# Designing a minibinder against NAD(+) diphosphatase

The surface that this binder covers on NAD(+) diphosphatase from Hyphomicrobiales has two main parts. One is a helix end and adjoining loop, where a phenylalanine sits among charged side chains. The other is a largely hydrophobic pocket formed by strands and rimmed by loops. The 68-residue binder lays its first helix on the former, while its third helix runs between the two and leads its tail into the pocket.

Target sequence: MSFRLFDLPAREPSQFVGFAGNEIDRDAENRTDESVAAALADSRVRMLLFAGSKLLLKVRHELFVPWFDRAEAEAHLANLGDAILLGTDSLGPVLAATSGLSPDAPPEGLRALELRPVYVNGLIDEAALGAVAQAGGLLNWHRTHRFCSRCGGETAMRIGGYKRVCGKCAAEHFPRTDPVAIMLAVTRTHCLLGRSPHFPTGMYSALAGFIEPGETIENAVRRETFEESGIRLGRVAYHASQPWPFPMSLMIGCFGEALNEDVAFDGKELQDCRWFTRPETRAILSGTHPDGILCPPPAAIAHHLIRAWAEAE

Starting binder: MSNQEKDQKEFMRELYNEFKEWLESEGPEILKDIAKEFLEKAKDIEDFEEFMALFYEYERKASKAMWV

Structure prediction before any mutation:
Amino acid sequence: MSFRLFDLPAREPSQFVGFAGNEIDRDAENRTDESVAAALADSRVRMLLFAGSKLLLKVRHELFVPWFDRAEAEAHLANLGDAILLGTDSLGPVLAATSGLSPDAPPEGLRALELRPVYVNGLIDEAALGAVAQAGGLLNWHRTHRFCSRCGGETAMRIGGYKRVCGKCAAEHFPRTDPVAIMLAVTRTHCLLGRSPHFPTGMYSALAGFIEPGETIENAVRRETFEESGIRLGRVAYHASQPWPFPMSLMIGCFGEALNEDVAFDGKELQDCRWFTRPETRAILSGTHPDGILCPPPAAIAHHLIRAWAEAE
Amino acid sequence: MSNQEKDQKEFMRELYNEFKEWLESEGPEILKDIAKEFLEKAKDIEDFEEFMALFYEYERKASKAMWV
């Protein structure tokens, strides 16, 4: 195995998936309990706002703007006392906060949208969508970790949202990023796709599963593929990764070399799991498969795994 | 009931109501099905640890349903 770093393309595959374009300077080692207050005192501050699970968007000349200045945020009931620090970009400090606005009845001039329509329809630029992934993952974690898992005491947000500290026992708790292996098992001529019963009609995707404690990425890919499909994998290669704020996943996309072809699935997790030829897969990608088979949208990492293999020579 | 227990029960009600609001939202159908099942199993749970264990179980189901 030779060292191949300098043979890799300058534009890595992760640059093409949704949520991966964040340009915020984290400056993580300099976060303090005063960082949010300092950002709010800076006249350049901008923030993302969430009403429940929905991103708030200003409508400006038929365009959507996700950035609110402090006065706008206050006018729209932002919870500034619980704002989190995203960092700094070329325009100044950047925060995220929840809003007390009703997600189902935003005022005129605003839209409140779930994140899926935002990324499926490309409603905001890739840098903003990347900031949304950062904010969404953090806010999702804070919403569900108000109480200490050690003693049941209430926790408080510290250092701009990058930990919570229990007021009773002083235990520190840190935001999660849940690693998920997502993998395309392949031969030279076929790729393995599956569908769950709840997928949109005709949709197939790559298999996926949480990486468990004590696993390497490669072994999680081998284990999950075998458990769900009966396919054993030899070589495993990393392709790309994607922040996925539903609620706080990191999707880690890989290819696996299939060592057998006899699919066996138990029907509980998967409704179907089968091999697709390269021509079939190209038809899936172009929306022309004769049986109406579809894949996930271009923002999703599985689309890029499928495309990379299908378009390879 | 201690202040901690009162705060915990209030938080449980907030989380429960968030799932109820999913049923009325424009979110994906699979998340609505997951929410319905959680709400049915959680409606009579009084113990904080038992409720949160169920909540995190269903959070994992929702996470899996979103993978693509």
């Amino acid at each position: 195995m030779s060292f191949r770093l300098f043979d890799l393309p300058a534009r890595e595959p992760s640059q093409f998936v949704g949520f991966a374009g964040n340009e915020i300077d984290r400056d993580a080692e300099n976060r303090t309990d005063e960082s949010v207050a300092a950002a709010l005192a800076d006249s350049r501050v901008r923030m993302l706002l969430f009403a429940g699970s929905k991103l708030l968007l200003k409508v400006r000349h038929e365009l959507f703007v996700p950035w609110f200045d402090r006065a706008e945020a206050e006018a729209h009931l932002a919870n500034l006392g619980d704002a989190i620090l995203l960092g700094t970009d070329s325009l100044g400090p950047v925060l995220a906060a929840t809003s007390g606005l009703s997600p189902d009845a935003p005022p005129e001039g605003l839209r409140a949208l779930e994140l899926r329509p935002v990324y499926v329809n490309g409603l905001i630029d890739e840098a903003a969508l990347g900031a949304v992934a950062q904010a969404g993952g953090l806010l999702n974690w804070h919403r569900t970790h108000r109480f200490c898992s050690r003693c049941g005491g209430e926790t408080a947000m510290r250092i701009g949202g990058y930990k919570r500290v229990c007021g009773k026992c002083a235990a520190e708790h840190f935001p999660r990023t849940d690693p998920v292996a997502i993998m395309l098992a392949v031969t030279r001529t076929h790729c393995l796709l599956g569908r769950s019963p709840h997928f949109p009609t005709g949709m197939y995707s790559a298999l996926a599963g949480f990486i468990e404690p004590g696993e390497t990425i490669e072994n999680a890919v081998r284990r999950e593929t075998f458990e769900e499909s009966g396919i054993r994998l030899g070589r495993v290669a990393y392709h790309a990764s994607q922040p996925w704020p539903f609620p706080m996943s990191l999707m880690i996309g890989c290819f696996g070399e299939a060592l057998n072809e006899d699919v066996a699935f138990d029907g509980k997790e998967l409704q179907d799991c089968r091999w697709f030829t390269r021509p079939e897969t190209r038809a899936i990608l172009s929306g022309t498969h004769p049986d109406g088979i579809l894949c996930p949208p271009p923002a999703a990492i599985a689309h890029h795994l499928i495309r990379a293999w299908a378009e390879a020579e | 009931m201690s202040n901690q227990e009162k705060d915990q029960k209030e938080f449980m009600r907030e989380l429960y109501n968030e799932f109820k609001e999913w049923l009325e939202s424009e979110g994906p159908e699979i998340l609505k099905d997951i929410a319905k099942e959680f709400l049915e199993k959680a409606k009579d749970i009084e113990d904080f640890e038992e409720f949160m264990a169920l909540f995190y179980e269903y959070e994992r189901k929702a996470s899996k349903a979103m993978w693509v």

All structures and outcomes here come from comparing computed models of the complex, and none is measured. Each step applies mutations to the working design, meaning the best binder so far, and is judged against it.

## Helix 3 and the tail

Step 1 makes E18D+Y56H+E59Y. Binder E18 forms a salt bridge with target R143, binder Y56 touches target H145 and hydrogen-bonds to the T144 backbone, and binder E59 rests against target P247. Owing to these mutations, the complex is predicted to weaken, and they are dropped. D18 and H56 make no steady contact, while Y59 touches target T144 and P247. The shorter aspartate probably cannot sustain the bridge, though its share of the loss is not isolated.

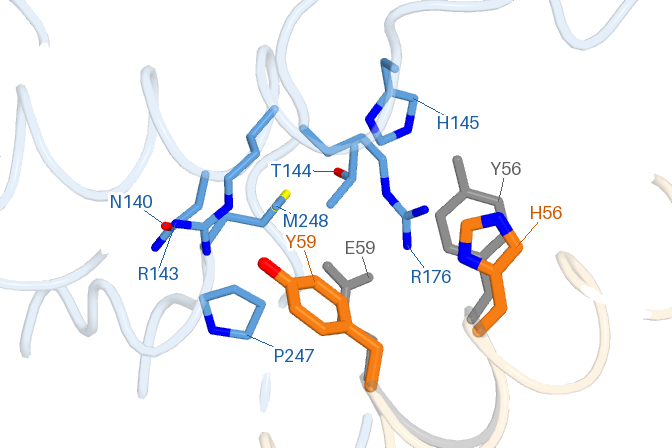
E59Y and Y56H near target T144, H145 and P247, with old side chains gray, new ones orange and target residues blue. These views use one predicted model apiece and draw its polar contacts as dashes; only those that persist from model to model count as bonds in the text.

Step 2 tries E59R alone, replacing the glutamate beside target P247. With E59R, the modelled binder appears to bind far less tightly. The arginine still meets P247 but brings its positive charge close to target R143, so repulsion is the likely cause.

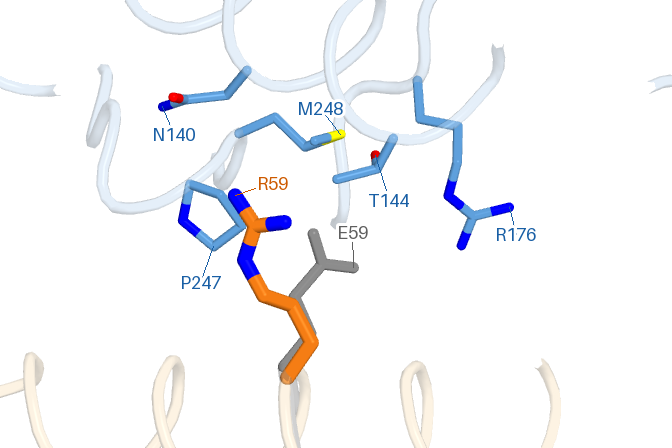
E59R beside target T144, R176 and P247.

Step 3 combines I30N+Y56T+M66Y. Binder I30, in a loop, touches target H198, and Y56 meets target T144 and H145. Binder M66 lies against target F246 and bonds through its backbone to W244. The change seems to do little to predicted binding and is not kept. N30 and Y66 preserve the old contacts, whereas T56 loses them, suggesting that the tyrosine's contacts are dispensable.

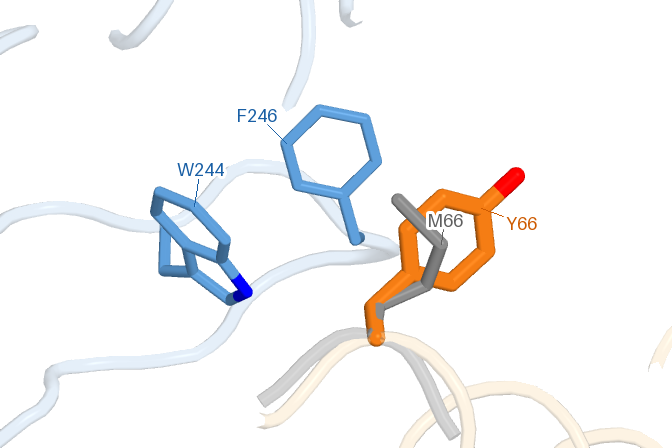
M66Y beside target W244 and F246.

Step 4 is Q8R+R60F+W67L+V68L. Binder Q8 contacts target F147 and G152, and R60 leans on target F210. In the tail, W67 fills the pocket of target V180, A208, G209, F210 and M251. V68 touches target W244, P296 and A300, with backbone bonds to I301 and A302. The prediction: binding deteriorates sharply against the working design. R8 and F60 keep their partners, but L67 loses target G209 and F210, and L68 shifts to target F199. An underfilled pocket is a plausible contributor.

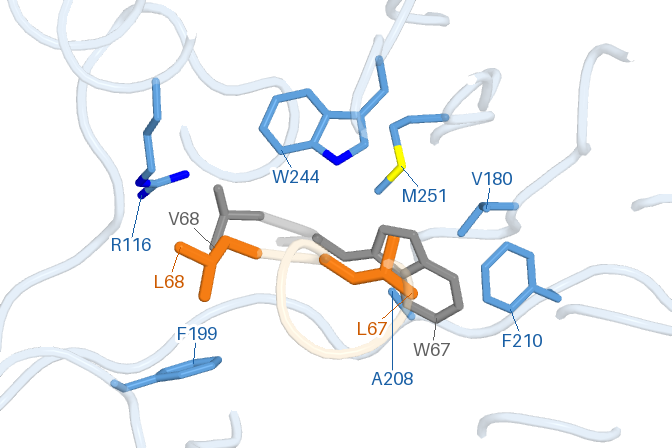
W67L and V68L among target V180, F199, F210 and M251.

Step 5 makes Q4V+E59M+V68F, at residues touching target G152, P247 and the P296 patch, respectively. The predicted affinity roughly equals that of the working design, which stays. V4 only grazes the target, M59 retains target P247, and F68 moves to target R116, F199, P200 and M203. Position 59 apparently does not require a negative charge.

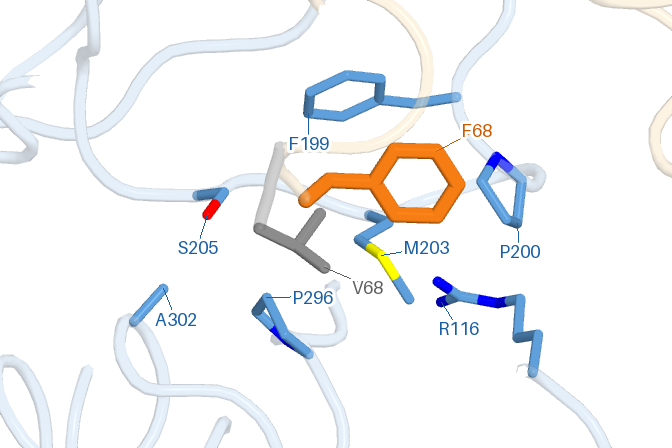
V68F with target R116, F199, P200 and M203.

Step 6 introduces D7I+E59K+R60V. Binder D7 lies on target F147 near the like-charged E154, while E59 and R60 touch target P247 and F210. Owing to this set, the computed complex weakens greatly. The binder cannot be placed reliably, so contacts offer no explanation, although K59 repeats the positive charge of step 2.

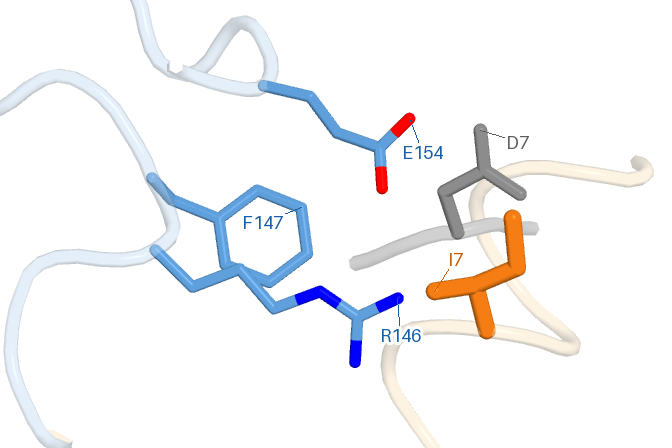
D7I with target R146, F147 and E154.

Step 7 tests I30Y+Y56N+A65Q+M66I. Binder I30 touches target H198, which binder A65 only brushes; Y56 meets target T144 and H145, and M66 meets target W244 and F246. With these mutations, the binder is expected to bind much less tightly. Y30 moves to target R116, N56 disengages, Q65 hydrogen-bonds to target H198, and I66 keeps the old contacts. No clear culprit emerges, though asparagine and the branched isoleucine may suit helix 3 poorly.

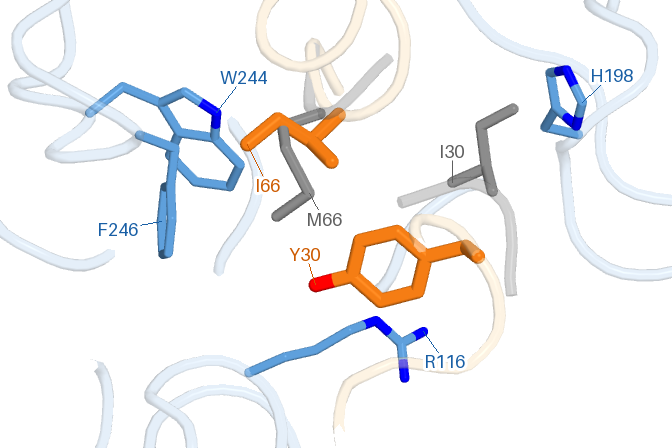
M66I and I30Y with target R116, H198, W244 and F246.

## Helix 1 and the terminal residue

Step 8 makes E21Y, at a helix 1 position with no steady target contact. The change seems to help predicted binding, and it enters the working design. Y21 lies against target D104 and hydrogen-bonds to it. Tyrosine can donate a hydrogen bond to an aspartate that glutamate would tend to repel, which probably explains the gain.

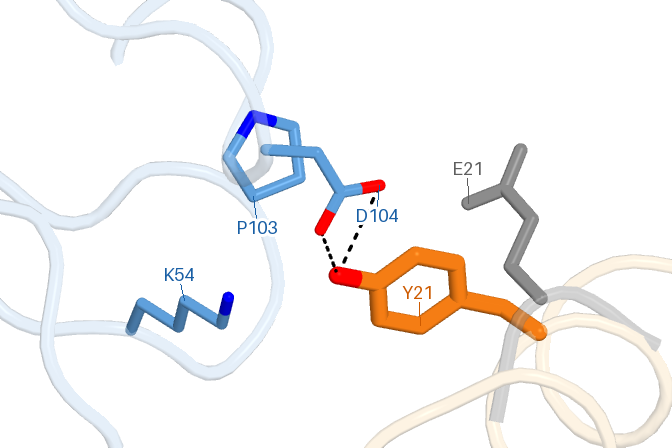
E21Y near target K54, P103 and D104.

Step 9 tries F11Y, adding a hydroxyl to a ring nestled against target R143, T144, R146 and F147. The computed result: binding holds about steady, so F11 stays. The tyrosine bonds to the backbone of target R143, T144 and H145. These bonds may only repay the cost of taking the hydroxyl out of water.

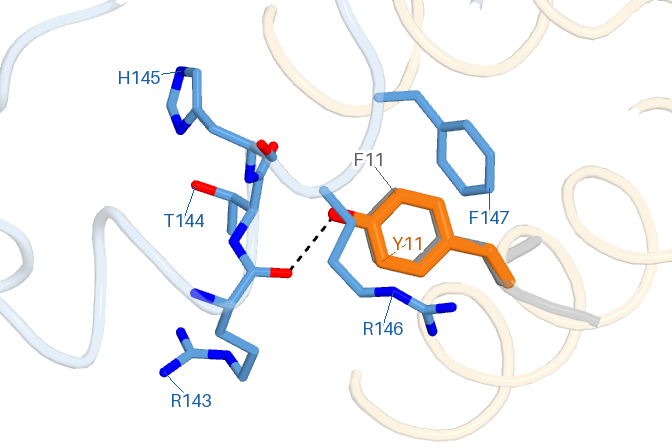
F11Y against target residues R143 through F147.

Step 10 isolates V68F, replacing the valine that touches target W244, P296 and A300. The affinity expected from V68F about matches that of the working design, and valine remains. The ring again finds target R116, F199, P200 and M203, while binder S63 loses its bond to target S249. This looks like an even exchange of patches.

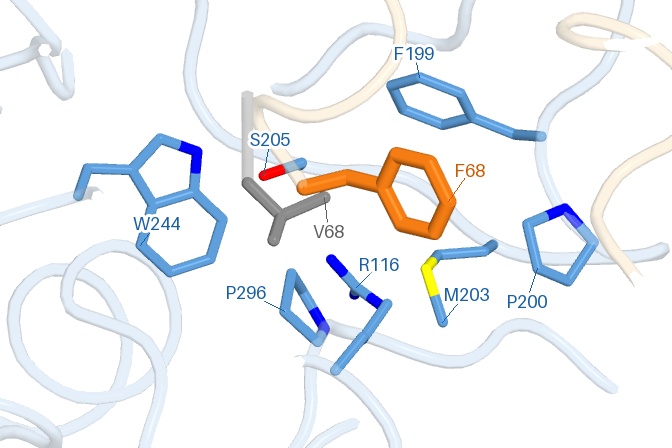
V68F among target R116, F199, W244 and P296.

Step 11 combines Q4L+F11Y+Y56F. Binder Q4 now only skims the target loop around G152, F11 sits by target R143 to F147, and Y56 meets target T144 and H145. Owing to these mutations, the modelled complex strengthens, and all are carried forward. L4 rests on target F147 and G153, Y11 bonds to the backbone of target R143 and T144, and F56 covers target T144 and H145. Since F11Y alone was neutral, better nonpolar packing at 4 or 56 may be responsible, or the mutations may cooperate.

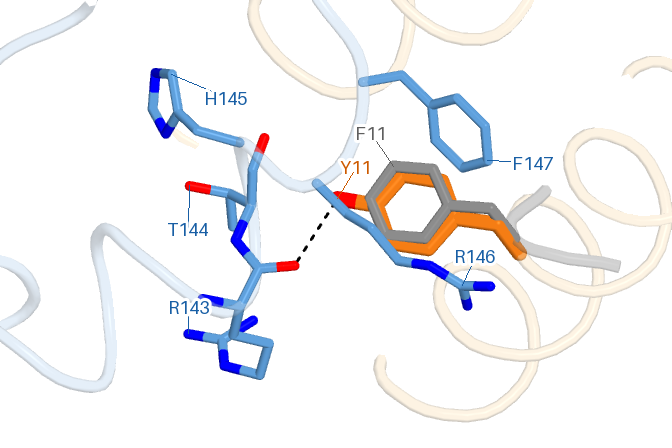
F11Y with target R143, T144, R146 and F147.

Step 12 applies V68F to this updated design, where valine still touches target W244, P296 and A300. With V68F, the binder appears in the model to bind about as tightly, and the mutation is set aside. F68 takes up the same patch around target F199, so the trade again seems even.

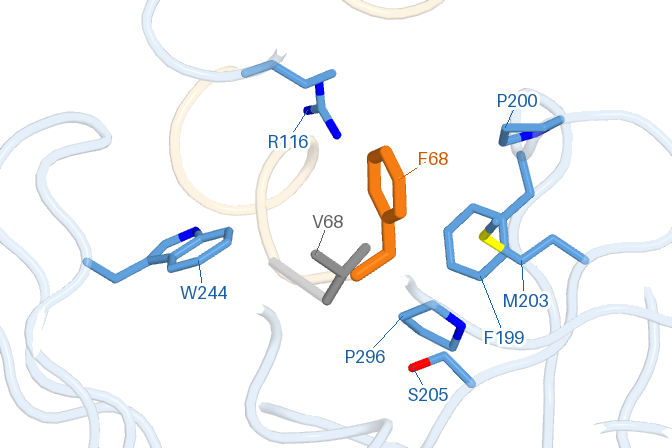
V68F near target F199, P200, M203 and P296.

## The pocket and its rim

Step 13 makes D33A in helix 2, removing an aspartate that touches and hydrogen-bonds to target H198. The change seems to leave predicted binding much as it was and is not adopted. A33 has no steady contact, suggesting that this rim bond is worth little, perhaps because water substitutes readily.

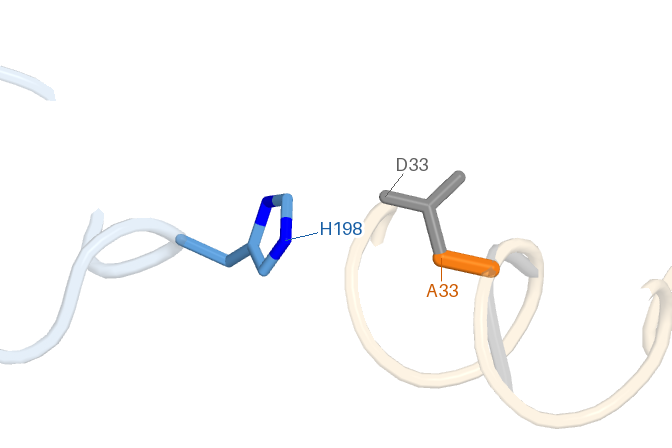
D33A beside target H198.

Step 14 is D7K+E29Y+W67F+V68F. Binder D7 sits on target F147 near E154, and the binder's loop residue E29 has no steady partner. W67 occupies the pocket, and V68 touches the patch around target P296. The prediction: binding improves over the working design, which adopts the whole set.

K7 now forms a salt bridge with target E154, replacing repulsion with attraction. Y29 settles on target F246 and P247. F67 keeps the tryptophan's partners and adds target W244, while F68 occupies the patch around target F199. Binder E26 also gains a salt bridge to target K54, though it nears the like-charged target E114. V68F was neutral alone, so the gain probably involves the other mutations, whose shares cannot be separated.

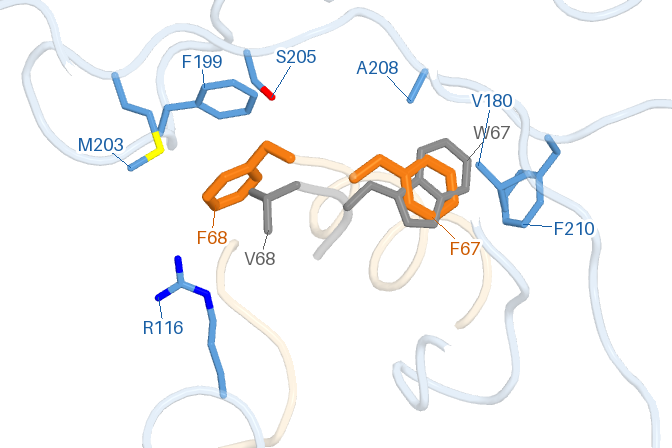
W67F and V68F among target R116, V180, F199 and F210.

Step 15 tries E59I+F67M+F68S, changing the contact with target P247, the ring in the pocket and the ring beside target F199. The predicted affinity trails that of the working design. I59 retains target P247, but M67 loses target W244, S68 makes only glancing contact, and the bridge to target K54 disappears. Loss of aromatic surface in the tail is a likely cause.

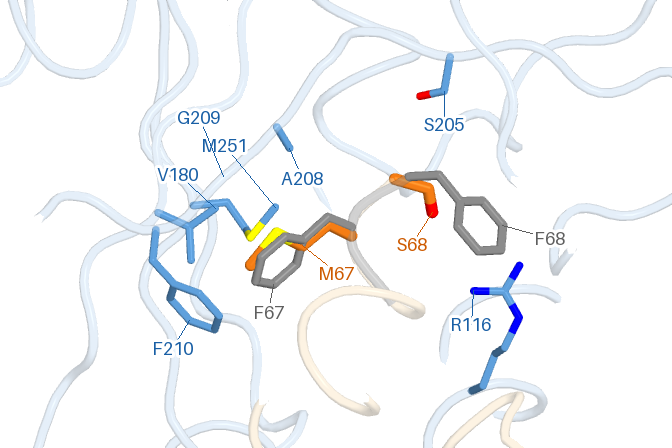
F67M and F68S near target R116, V180, F210 and M251.

Step 16 makes K7N+F67R+F68V, replacing the lysine paired with target E154 and the same tail rings. Owing to these mutations, the complex is predicted to weaken greatly. N7 hydrogen-bonds to target E154 without a salt bridge, V68 holds only target F199 and M203, and the bridge to target K54 is again lost. R67 bonds to the backbone of target A208 but gives up G209, F210 and W244. Placing a charge in this hydrophobic pocket is probably costly.

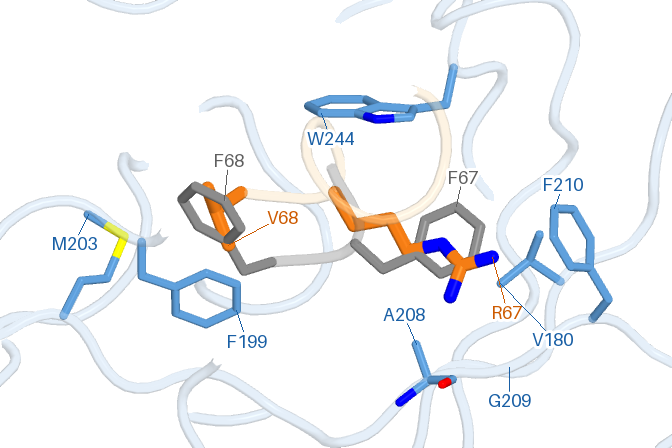
F68V and F67R among target V180, F199, A208 and F210.

## What the target asks of a binder

The best design is that of step 14, which carries Q4L+D7K+F11Y+E21Y+E29Y+Y56F+W67F+V68F and is predicted to bind far better than the start.

Final binder: MSNLEKKQKEYMRELYNEFKYWLESEGPYILKDIAKEFLEKAKDIEDFEEFMALFFEYERKASKAMFF

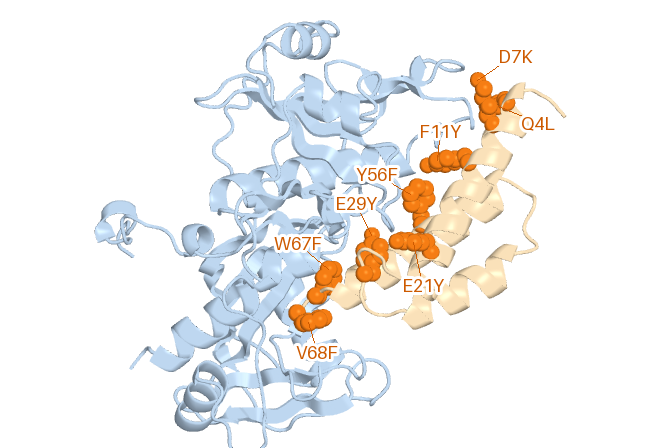
The final complex, with the target pale blue, the binder pale orange and side chains that differ from the start as orange spheres.

Along helix 1, the predictions favor tyrosine at 21 facing target D104, the only gain traced to a single mutation. They accept phenylalanine or tyrosine at 11. Evidence from combined mutations also supports leucine at 4 beside target F147, lysine at 7 opposite target E154, and retaining glutamate at 18 for target R143.

Elsewhere, again judging from combinations, they favor aromatic rings: at 67 in the pocket, at 29 against target F246 and P247, and phenylalanine at 56 against target T144 and H145. Valine and phenylalanine serve about equally at 68, and the hydrogen bond at 33 appears optional.

The clearest thing to avoid is a positive charge at 59, near target R143. Designs with leucine, methionine or arginine at 67 are also all predicted to bind less well, although each carries other mutations too.